# Nanobody mutations against an Enterococcus YokE-like PH domain-containing protein

Target, the Enterococcus YokE-like PH domain-containing protein: MLITKKWMDRLTGPYRSSGMFRCLAESQSLDSISSKVILLIDETKVTILFLNFFQTKVIDHLTYERTVIEEEQVALGGGLSVVWRFSAGRKHWRFRIMKKIIPLGDEQREFLMQLE

Starting nanobody, numbered sequentially: EVQLVESGGGVVQPGGSLRLSCAASGFTLSKAINYWYRQAAGIERELIASIYINGYIEYVDSVKGRFTISRDNSENTMYLQMNSLRAEDTGLYYCAAKRDTSEGDSSYWGQGTLVTVSS

The two are predicted to dock like this:
């Protein structure tokens, strides 16, 4: 499966909202449904789309109001990535987000700018 | 001290059935993504079935309809029921689990159990 803007549009289509930013990420969180995710954020919400192994389907999702997010941290993950951590509910989330994925254009960068 | 132990492999004729087991110790299977892989001689390992933490189940197209993955949480054991076996299903079958930690992912593998389908 090729990771492209068309692929991203197809998988995120059912979840789009005005002012939304999106990125492909690796979940490093305990109890994560899958290891590859698409993250969506807008002014009020964070949504985690869990992908199947083949990255062809969204197999589940979780949405948090941004007001319930605690202990948020953004750190460099080795020069090529950013690690985004937060707590919501009883879960602690840790995502590794590559700064650039060439076939996705500016999607990763634009998402990361929203975390600053 | 994490361990996965496969069993149930053997020799079977085409059209036959086998049930593989994967017993886990040192962690809870239902809190990890569980996988079955197989490897034929001279070929890279192929994912054939998975069960995700939310219960979603996925198969590669070549086994869909013939193989069934399941899990018994009280026994901390995963199974692969293989029906309508074909010669091309011959290979070494591995169970695997992927468990996230606070420091990152951990992947665990069993030793493999051999399945031979021959007339």
């Amino acid at each position: 499966m090729l990771i492209t803007k068309k692929w991203m549009d197809r998988l995120t289509g059912p979840y789009r909202s005005s002012g939304m930013f999106r990125c492909l990420a690796e979940s490093q969180s305990l109890d994560s449904i899958s290891s590859k995710v698409i993250l969506l954020i807008d002014e009020t919400k964070v949504t985690i789309l869990f992908l199947n192994f083949f990255q062809t389907k969204v197999i589940d999702h979780l949405t948090y109001e941004r007001t319930v997010i605690e202990e948020e941290q953004v750190a460099l993950g080795g020069g090529l990535s950013v690690v985004w951590r937060f707590s919501a509910g009883r879960k602690h989330w840790r995502f590794r987000i590559m700064k650039k994925i060439i076939p996705l254009g500016d999607e990763q960068r634009e998402f990361l700018m929203q975390l600053e | 001290e994490v361990q996965l132990v496969e069993s149930g492999g053997g020799v079977v004729q085409p059209g036959g059935s086998l049930r593989l087991s994967c017993a886990a110790s040192g962690f809870t299977l239902s809190k990890a993504i569980n996988y079955w892989y197989r490897q034929a001689a001279g070929i890279e390992r192929e994912l054939i079935a998975s069960i995700y933490i939310n219960g979603y189940i996925e198969y590669v197209d070549s086994v869909k309809g013939r193989f069934t993955i399941s899990r018994d949480n009280s026994e901390n054991t995963m199974y692969l029921q293989m029906n309508s076996l074909r010669a091309e299903d011959t290979g070494l079958y591995y169970c695997a689990a992927k468990r996230d930690t606070s420091e990152g992912d951990s992947s665990y593998w069993g030793q493999g159990t051999l399945v031979t389908v021959s007339s």

All structures and binding effects here are computed, not measured.

## Round 1: N54W and D105N

N54W with D105N is predicted to be deleterious. In the parent, CDR2 Asn54 hydrogen-bonds to target Asp60 and the Ile59 backbone, while CDR3 Asp105 sits near the like-charged target Glu26. The variant cannot be placed reliably, but losing a compact polar side chain may cost more than removing the repulsion gains.

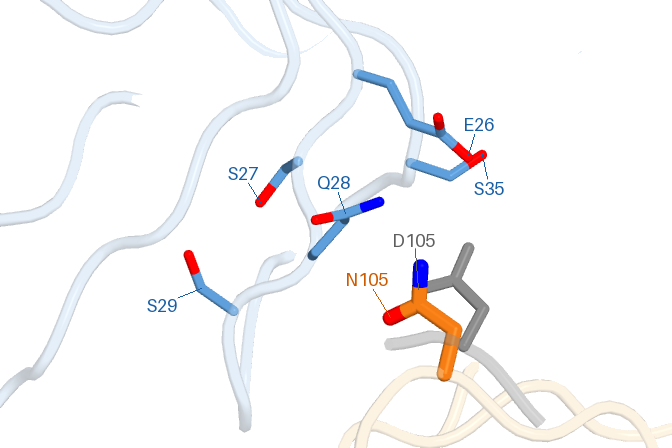
D105N overlaid on the parent's pose, with the old side chain gray, the new one orange, and target residues including Glu26 and Gln28 blue. Here and below, any dashes link polar atoms that lie close in one sampled model; the text counts only contacts that most of the models share.

## Round 2: Y52F and I53L

Y52F plus I53L is predicted to be strongly beneficial, and this variant becomes the parent. In CDR2, Phe52 gives up tyrosine's hydrogen bond to the target Phe53 backbone and packs against that residue instead, still touching target Ser34, Asn52 and Ile59. Leu53 keeps the contacts with target Asp31 and Ile33 and adds a backbone-to-backbone hydrogen bond with the latter.

Binder Glu58 now bonds to the target Phe53 backbone, and binder Val60 meets target Phe54. The loop seems to seat better, though neither mutation is tested alone.

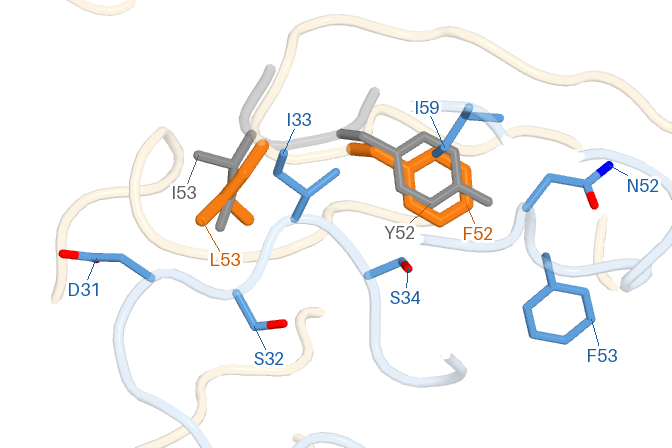
Y52F and I53L beside target Asp31, Ile33, Phe53 and Ile59.

## Round 3: I33R and D100N

The prediction for I33R with D100N is neutral, so the parent stays. In CDR1, Arg33 keeps isoleucine's contact with target Ser34, reaches Ser35 and bonds to the Ser32 backbone. In CDR3, Asp100 only touched target Gln28, whereas Asn100 also bonds to the target backbone at Ser27 and Ser29. Binder Lys98 loses its packing against target Ser35, which may offset some of these gains.

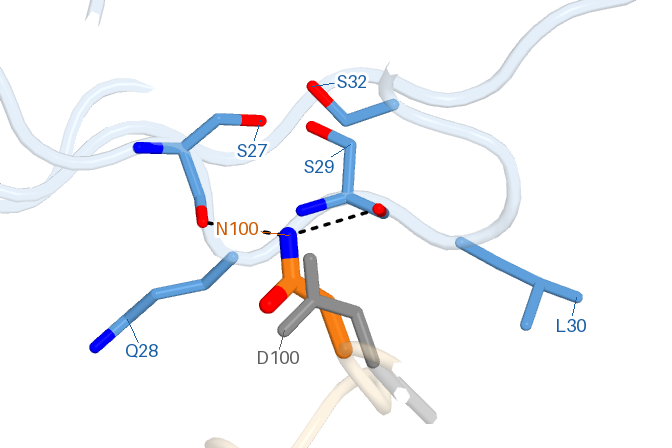
D100N next to target Ser27, Gln28 and Ser29.

## Round 4: L53K and K98S

Combining L53K and K98S is predicted to be strongly deleterious. Lys53 trades leucine's contacts with target Asp31 and Ile33 for hydrogen bonds to the Leu30 and Ser32 backbone. Ser98 appears too short to keep lysine's bond to target Ser35, and binder Asn54 loses its bond to target Asp60.

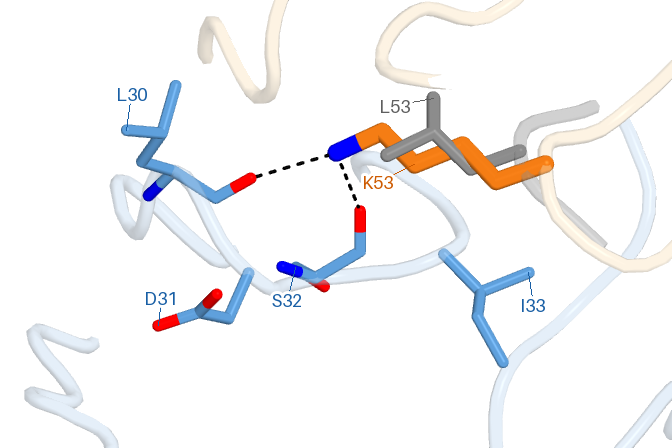
L53K against target Leu30 through Ile33.

## Round 5: K31R

K31R alone is predicted to be strongly deleterious. The parent's Lys31, in CDR1, only grazes target Asp31, and the variant has no dependable bound model. The contacts do not explain so large an effect.

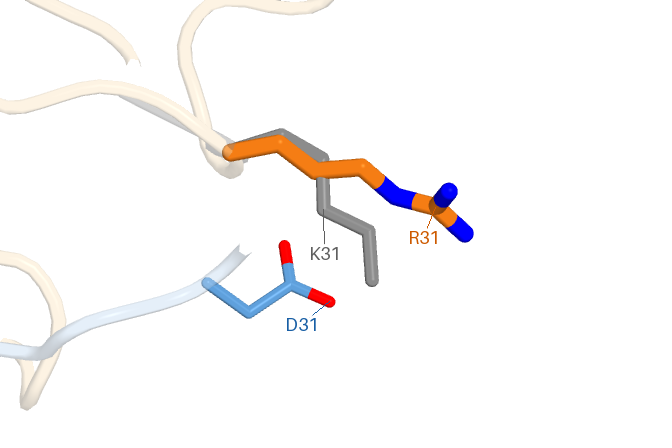
K31R superimposed on the parent's pose near target Asp31.

## Round 6: I33L

I33L is predicted to be deleterious. Both isomers rest against target Ser34, but with leucine, binder Lys98 no longer packs against target Ser35. Moving the side-chain branch may disturb how CDR1 and CDR3 share this target loop.

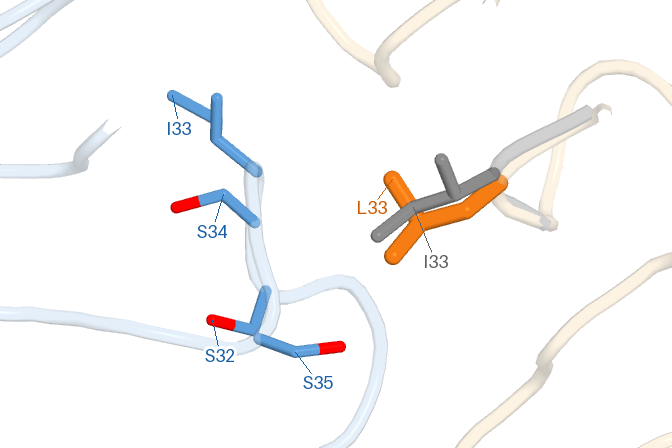
I33L beside target Ser34 and Ser35.

## Round 7: I33L and L53I

Pairing I33L with L53I gives a strongly deleterious prediction. In the parent, these positions contact target Asp31, Ile33 and Ser34, while the variant's placement is uncertain. It fares worse than I33L alone, suggesting that leucine suits position 53 better than beta-branched isoleucine.

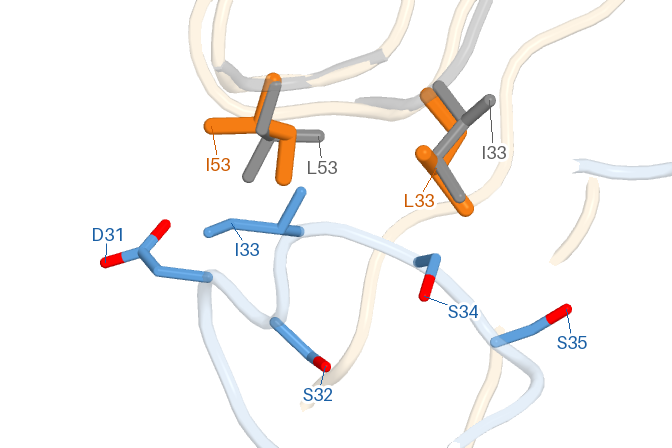
L53I and I33L along target Asp31 through Ser35.

## Round 8: I33L and I57T

I33L together with I57T is predicted to be deleterious. Leu33 still touches target Ser34, and CDR2 position 57 makes no lasting target contact with either side chain. Binder Lys31 gains a salt bridge to target Asp31, but binder Leu53 and Val60 lose their packing against target Ile33 and Phe54, respectively. The outcome resembles I33L alone, so Thr57 may matter little.

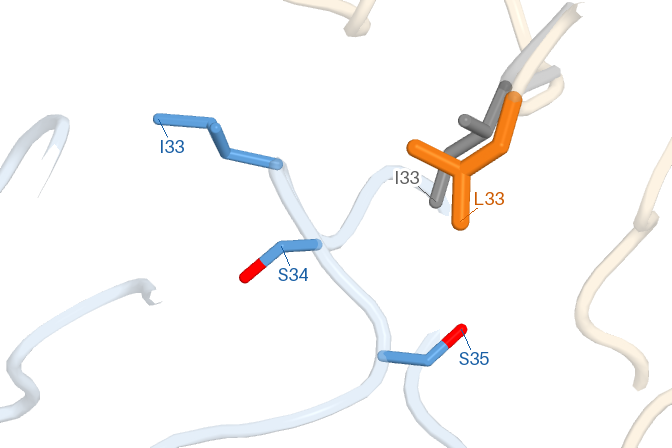
I33L with target Ile33, Ser34 and Ser35.

## Round 9: N54F and E58L

N54F and E58L are predicted to be strongly deleterious as a pair. In the parent, Asn54 bonds to target Ile59 and Asp60, and Glu58 to target Asn52 and the Phe53 backbone. No trustworthy pose emerges, plausibly because neither hydrophobic side chain can supply those hydrogen bonds.

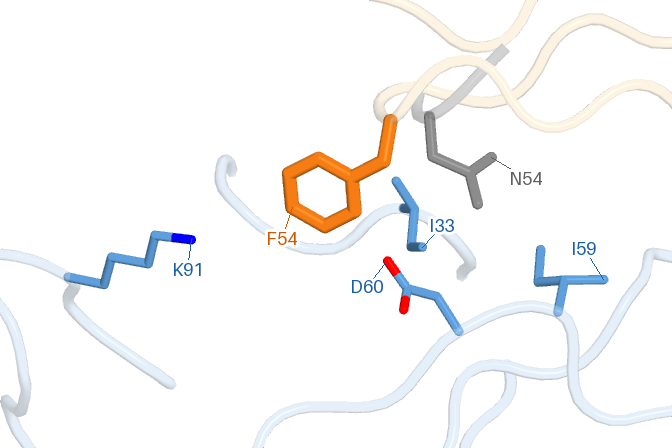
N54F among target Ile33, Ile59, Asp60 and Lys91.

## Round 10: Y35R and Y56S

A strongly deleterious effect is predicted for Y35R with Y56S. The parent's Tyr35, in CDR1, lies against target Phe53, and its Tyr56, in CDR2, against target Ile59. The new contacts are unresolved, but a charged arginine and a small serine are probably poor covers for these hydrophobic residues.

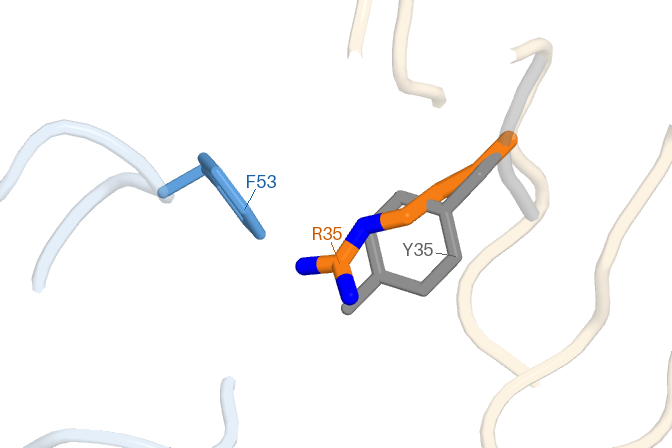
Y35R laid onto the parent's pose beside target Phe53.

## Round 11: Y35T and D105S

Y35T plus D105S is predicted to be deleterious. Thr35 loses tyrosine's contact with target Phe53, and binder Asn54 loses its bond to target Asp60. Ser105 removes the negative charge near target Glu26 and brushes Gln28, which apparently does not compensate.

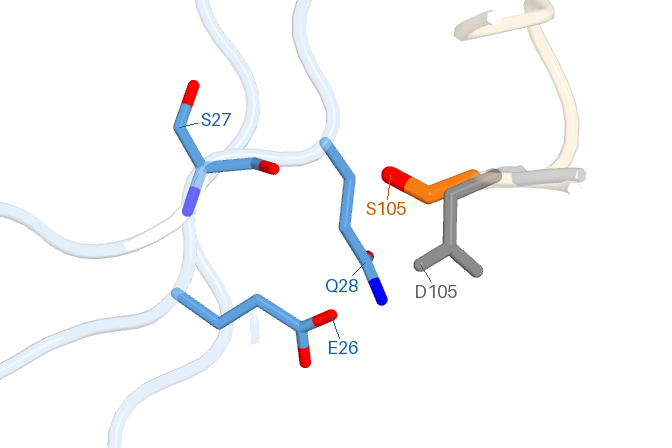
D105S near target Glu26, Ser27 and Gln28.

## Round 12: L53R and Y56M

For L53R with Y56M, the prediction is strongly deleterious. The parent packs Leu53 against target Asp31 and Ile33, and Tyr56 against target Ile59. Replacing them with long, flexible side chains may loosen that fit, although there is no reliable pose to check.

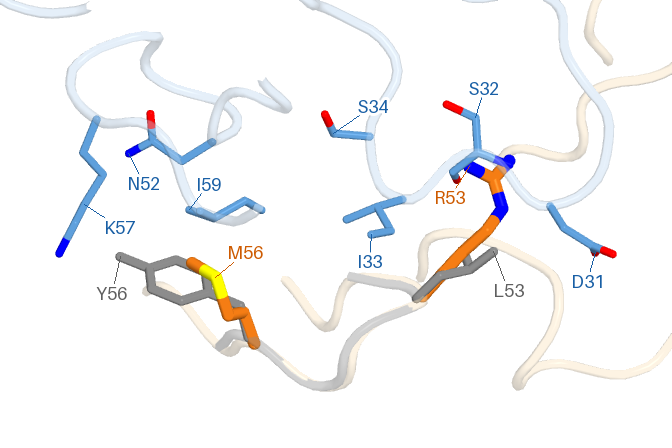
Y56M and L53R overlaid on the parent's pose, with target Asp31, Ile33 and Ile59.

## Round 13: Y59T and D105N

Y59T combined with D105N is predicted to be strongly deleterious. In CDR2, Thr59 loses tyrosine's faint contact with target Phe54, while Asn105 drops the charge near target Glu26 and skims Gln28. These small changes explain little, but the binder also shifts on the target, so Tyr59 might help support the binding geometry.

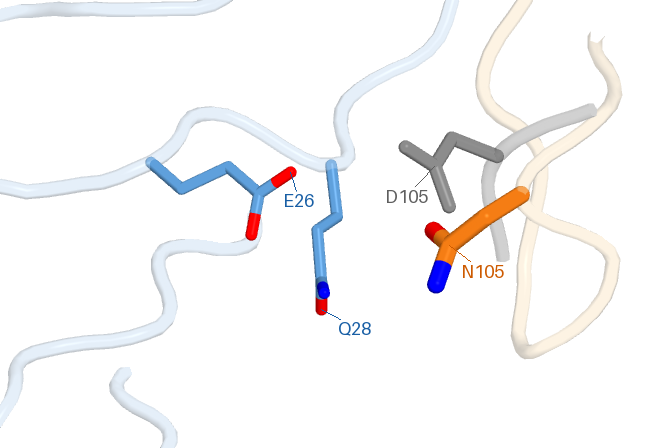
D105N beside target Glu26 and Gln28.

## Round 14: L53M and Y59R

L53M with Y59R is predicted to be strongly deleterious. The pair replaces the leucine lying against target Asp31 and Ile33 and the tyrosine at the edge of target Phe54. The bound arrangement is uncertain, and either mutation could be responsible.

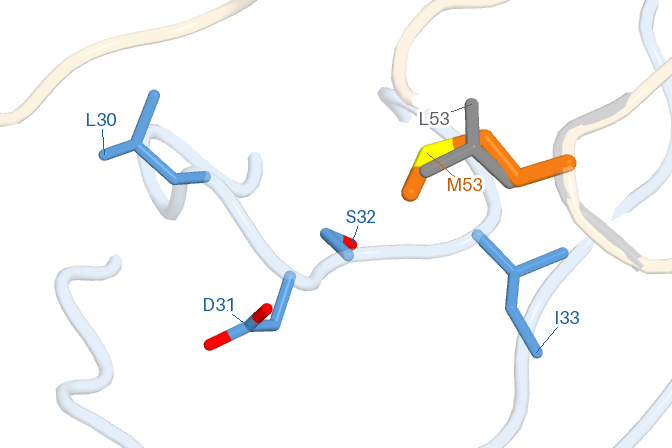
L53M next to target Leu30 through Ile33.

## Round 15: L53I and E58R

Together, L53I and E58R are predicted to be strongly deleterious. Position 53 returns to isoleucine, and position 58 reverses its charge where glutamate bonded to target Asn52 and the Phe53 backbone. The variant finds no convincing pose, perhaps partly because arginine's side chain cannot accept hydrogen bonds as a carboxylate does.

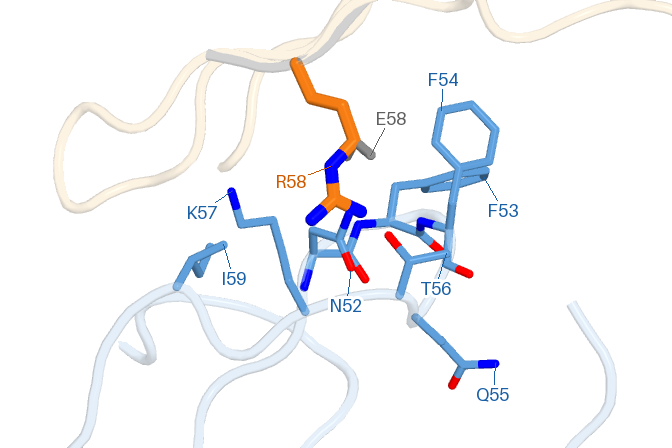
E58R superimposed on the parent's pose near target Asn52, Phe53 and Phe54.

## Round 16: D100N and D105E

D100N with D105E is predicted to be beneficial, and both are carried forward. Asn100 keeps the contact with target Gln28, packs against Ser29 and bonds to the Ser27 and Ser29 backbone. Unlike aspartate, its amide can donate hydrogen bonds as well as accept them. Glu105 remains a like charge near target Glu26.

Elsewhere, binder Lys31 gains a salt bridge to target Asp31 and binder Phe52 reaches target Ile33, while binder Val60 leaves target Phe54. Asn100 is a tempting explanation, but it is never tested alone, and its pairing with I33R is neutral.

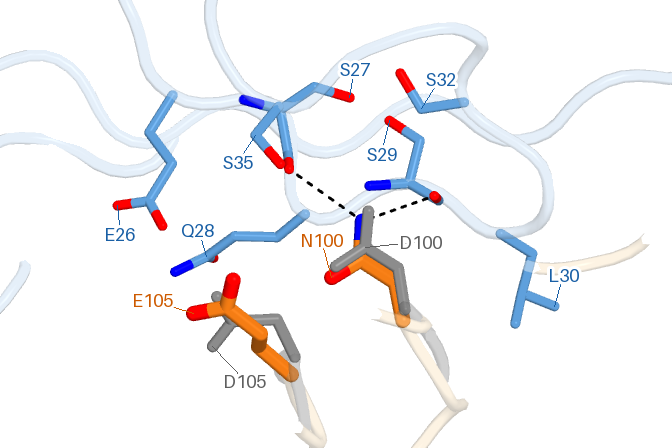
D100N and D105E along target Glu26 through Leu30.

## Round 17: K31R

On this parent, K31R is predicted to be beneficial and is kept. Arg31 retains the salt bridge to target Asp31 without lysine's packing there, and binder Val60 regains target Phe54. The same mutation is strongly deleterious in round 5, where Lys31 hardly reaches the aspartate. The CDR3 mutations may have positioned CDR1 so that arginine can be useful.

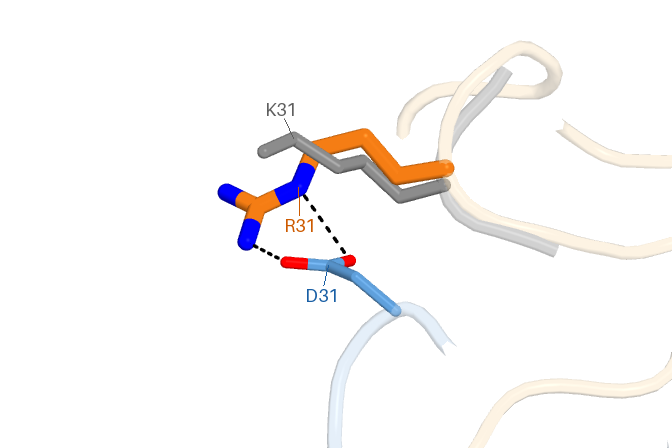
K31R beside target Asp31.

## The resulting design

The best design carries K31R, Y52F, I53L, D100N and D105E, a set predicted to be strongly beneficial relative to the start.

Its sequence: EVQLVESGGGVVQPGGSLRLSCAASGFTLSRAINYWYRQAAGIERELIASIFLNGYIEYVDSVKGRFTISRDNSENTMYLQMNSLRAEDTGLYYCAAKRNTSEGESSYWGQGTLVTVSS

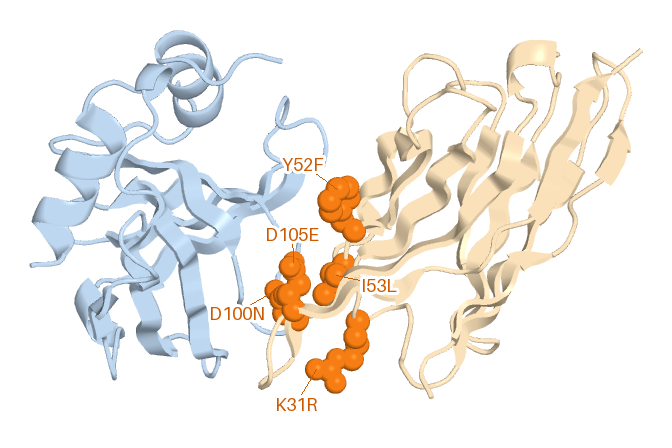
The whole final complex, with the target pale blue, the binder pale orange and the side chains that differ from the start as orange spheres.

## What this target wants from a binder

The predictions favor aromatic and aliphatic cover for target Phe53, Phe54 and Ile59, supplied by binder Tyr35, Phe52 and Tyr56 along with framework Leu47 and Val60. Against the target loop from Asp31 to Ser34, shape appears to matter, with isoleucine preferred at binder position 33 and leucine at 53.

Around this packing, they favor matched polar partners: binder Asn54 for target Asp60 and the Ile59 backbone, Glu58 for target Asn52 and the Phe53 backbone, Lys98 for target Ser35, and Asn100 for the target backbone at Ser27 and Ser29. Arg31 opposite target Asp31 is favored only in the background carrying Asn100 and Glu105.

They argue against hydrophobic replacements at binder positions 54 and 58, positive charge at 53 or 58, and removing the tyrosines at 35, 56 and 59, although all of this evidence comes from paired mutations. Neutralizing position 105 never rescues a pair, and the best design keeps an acid there despite nearby target Glu26.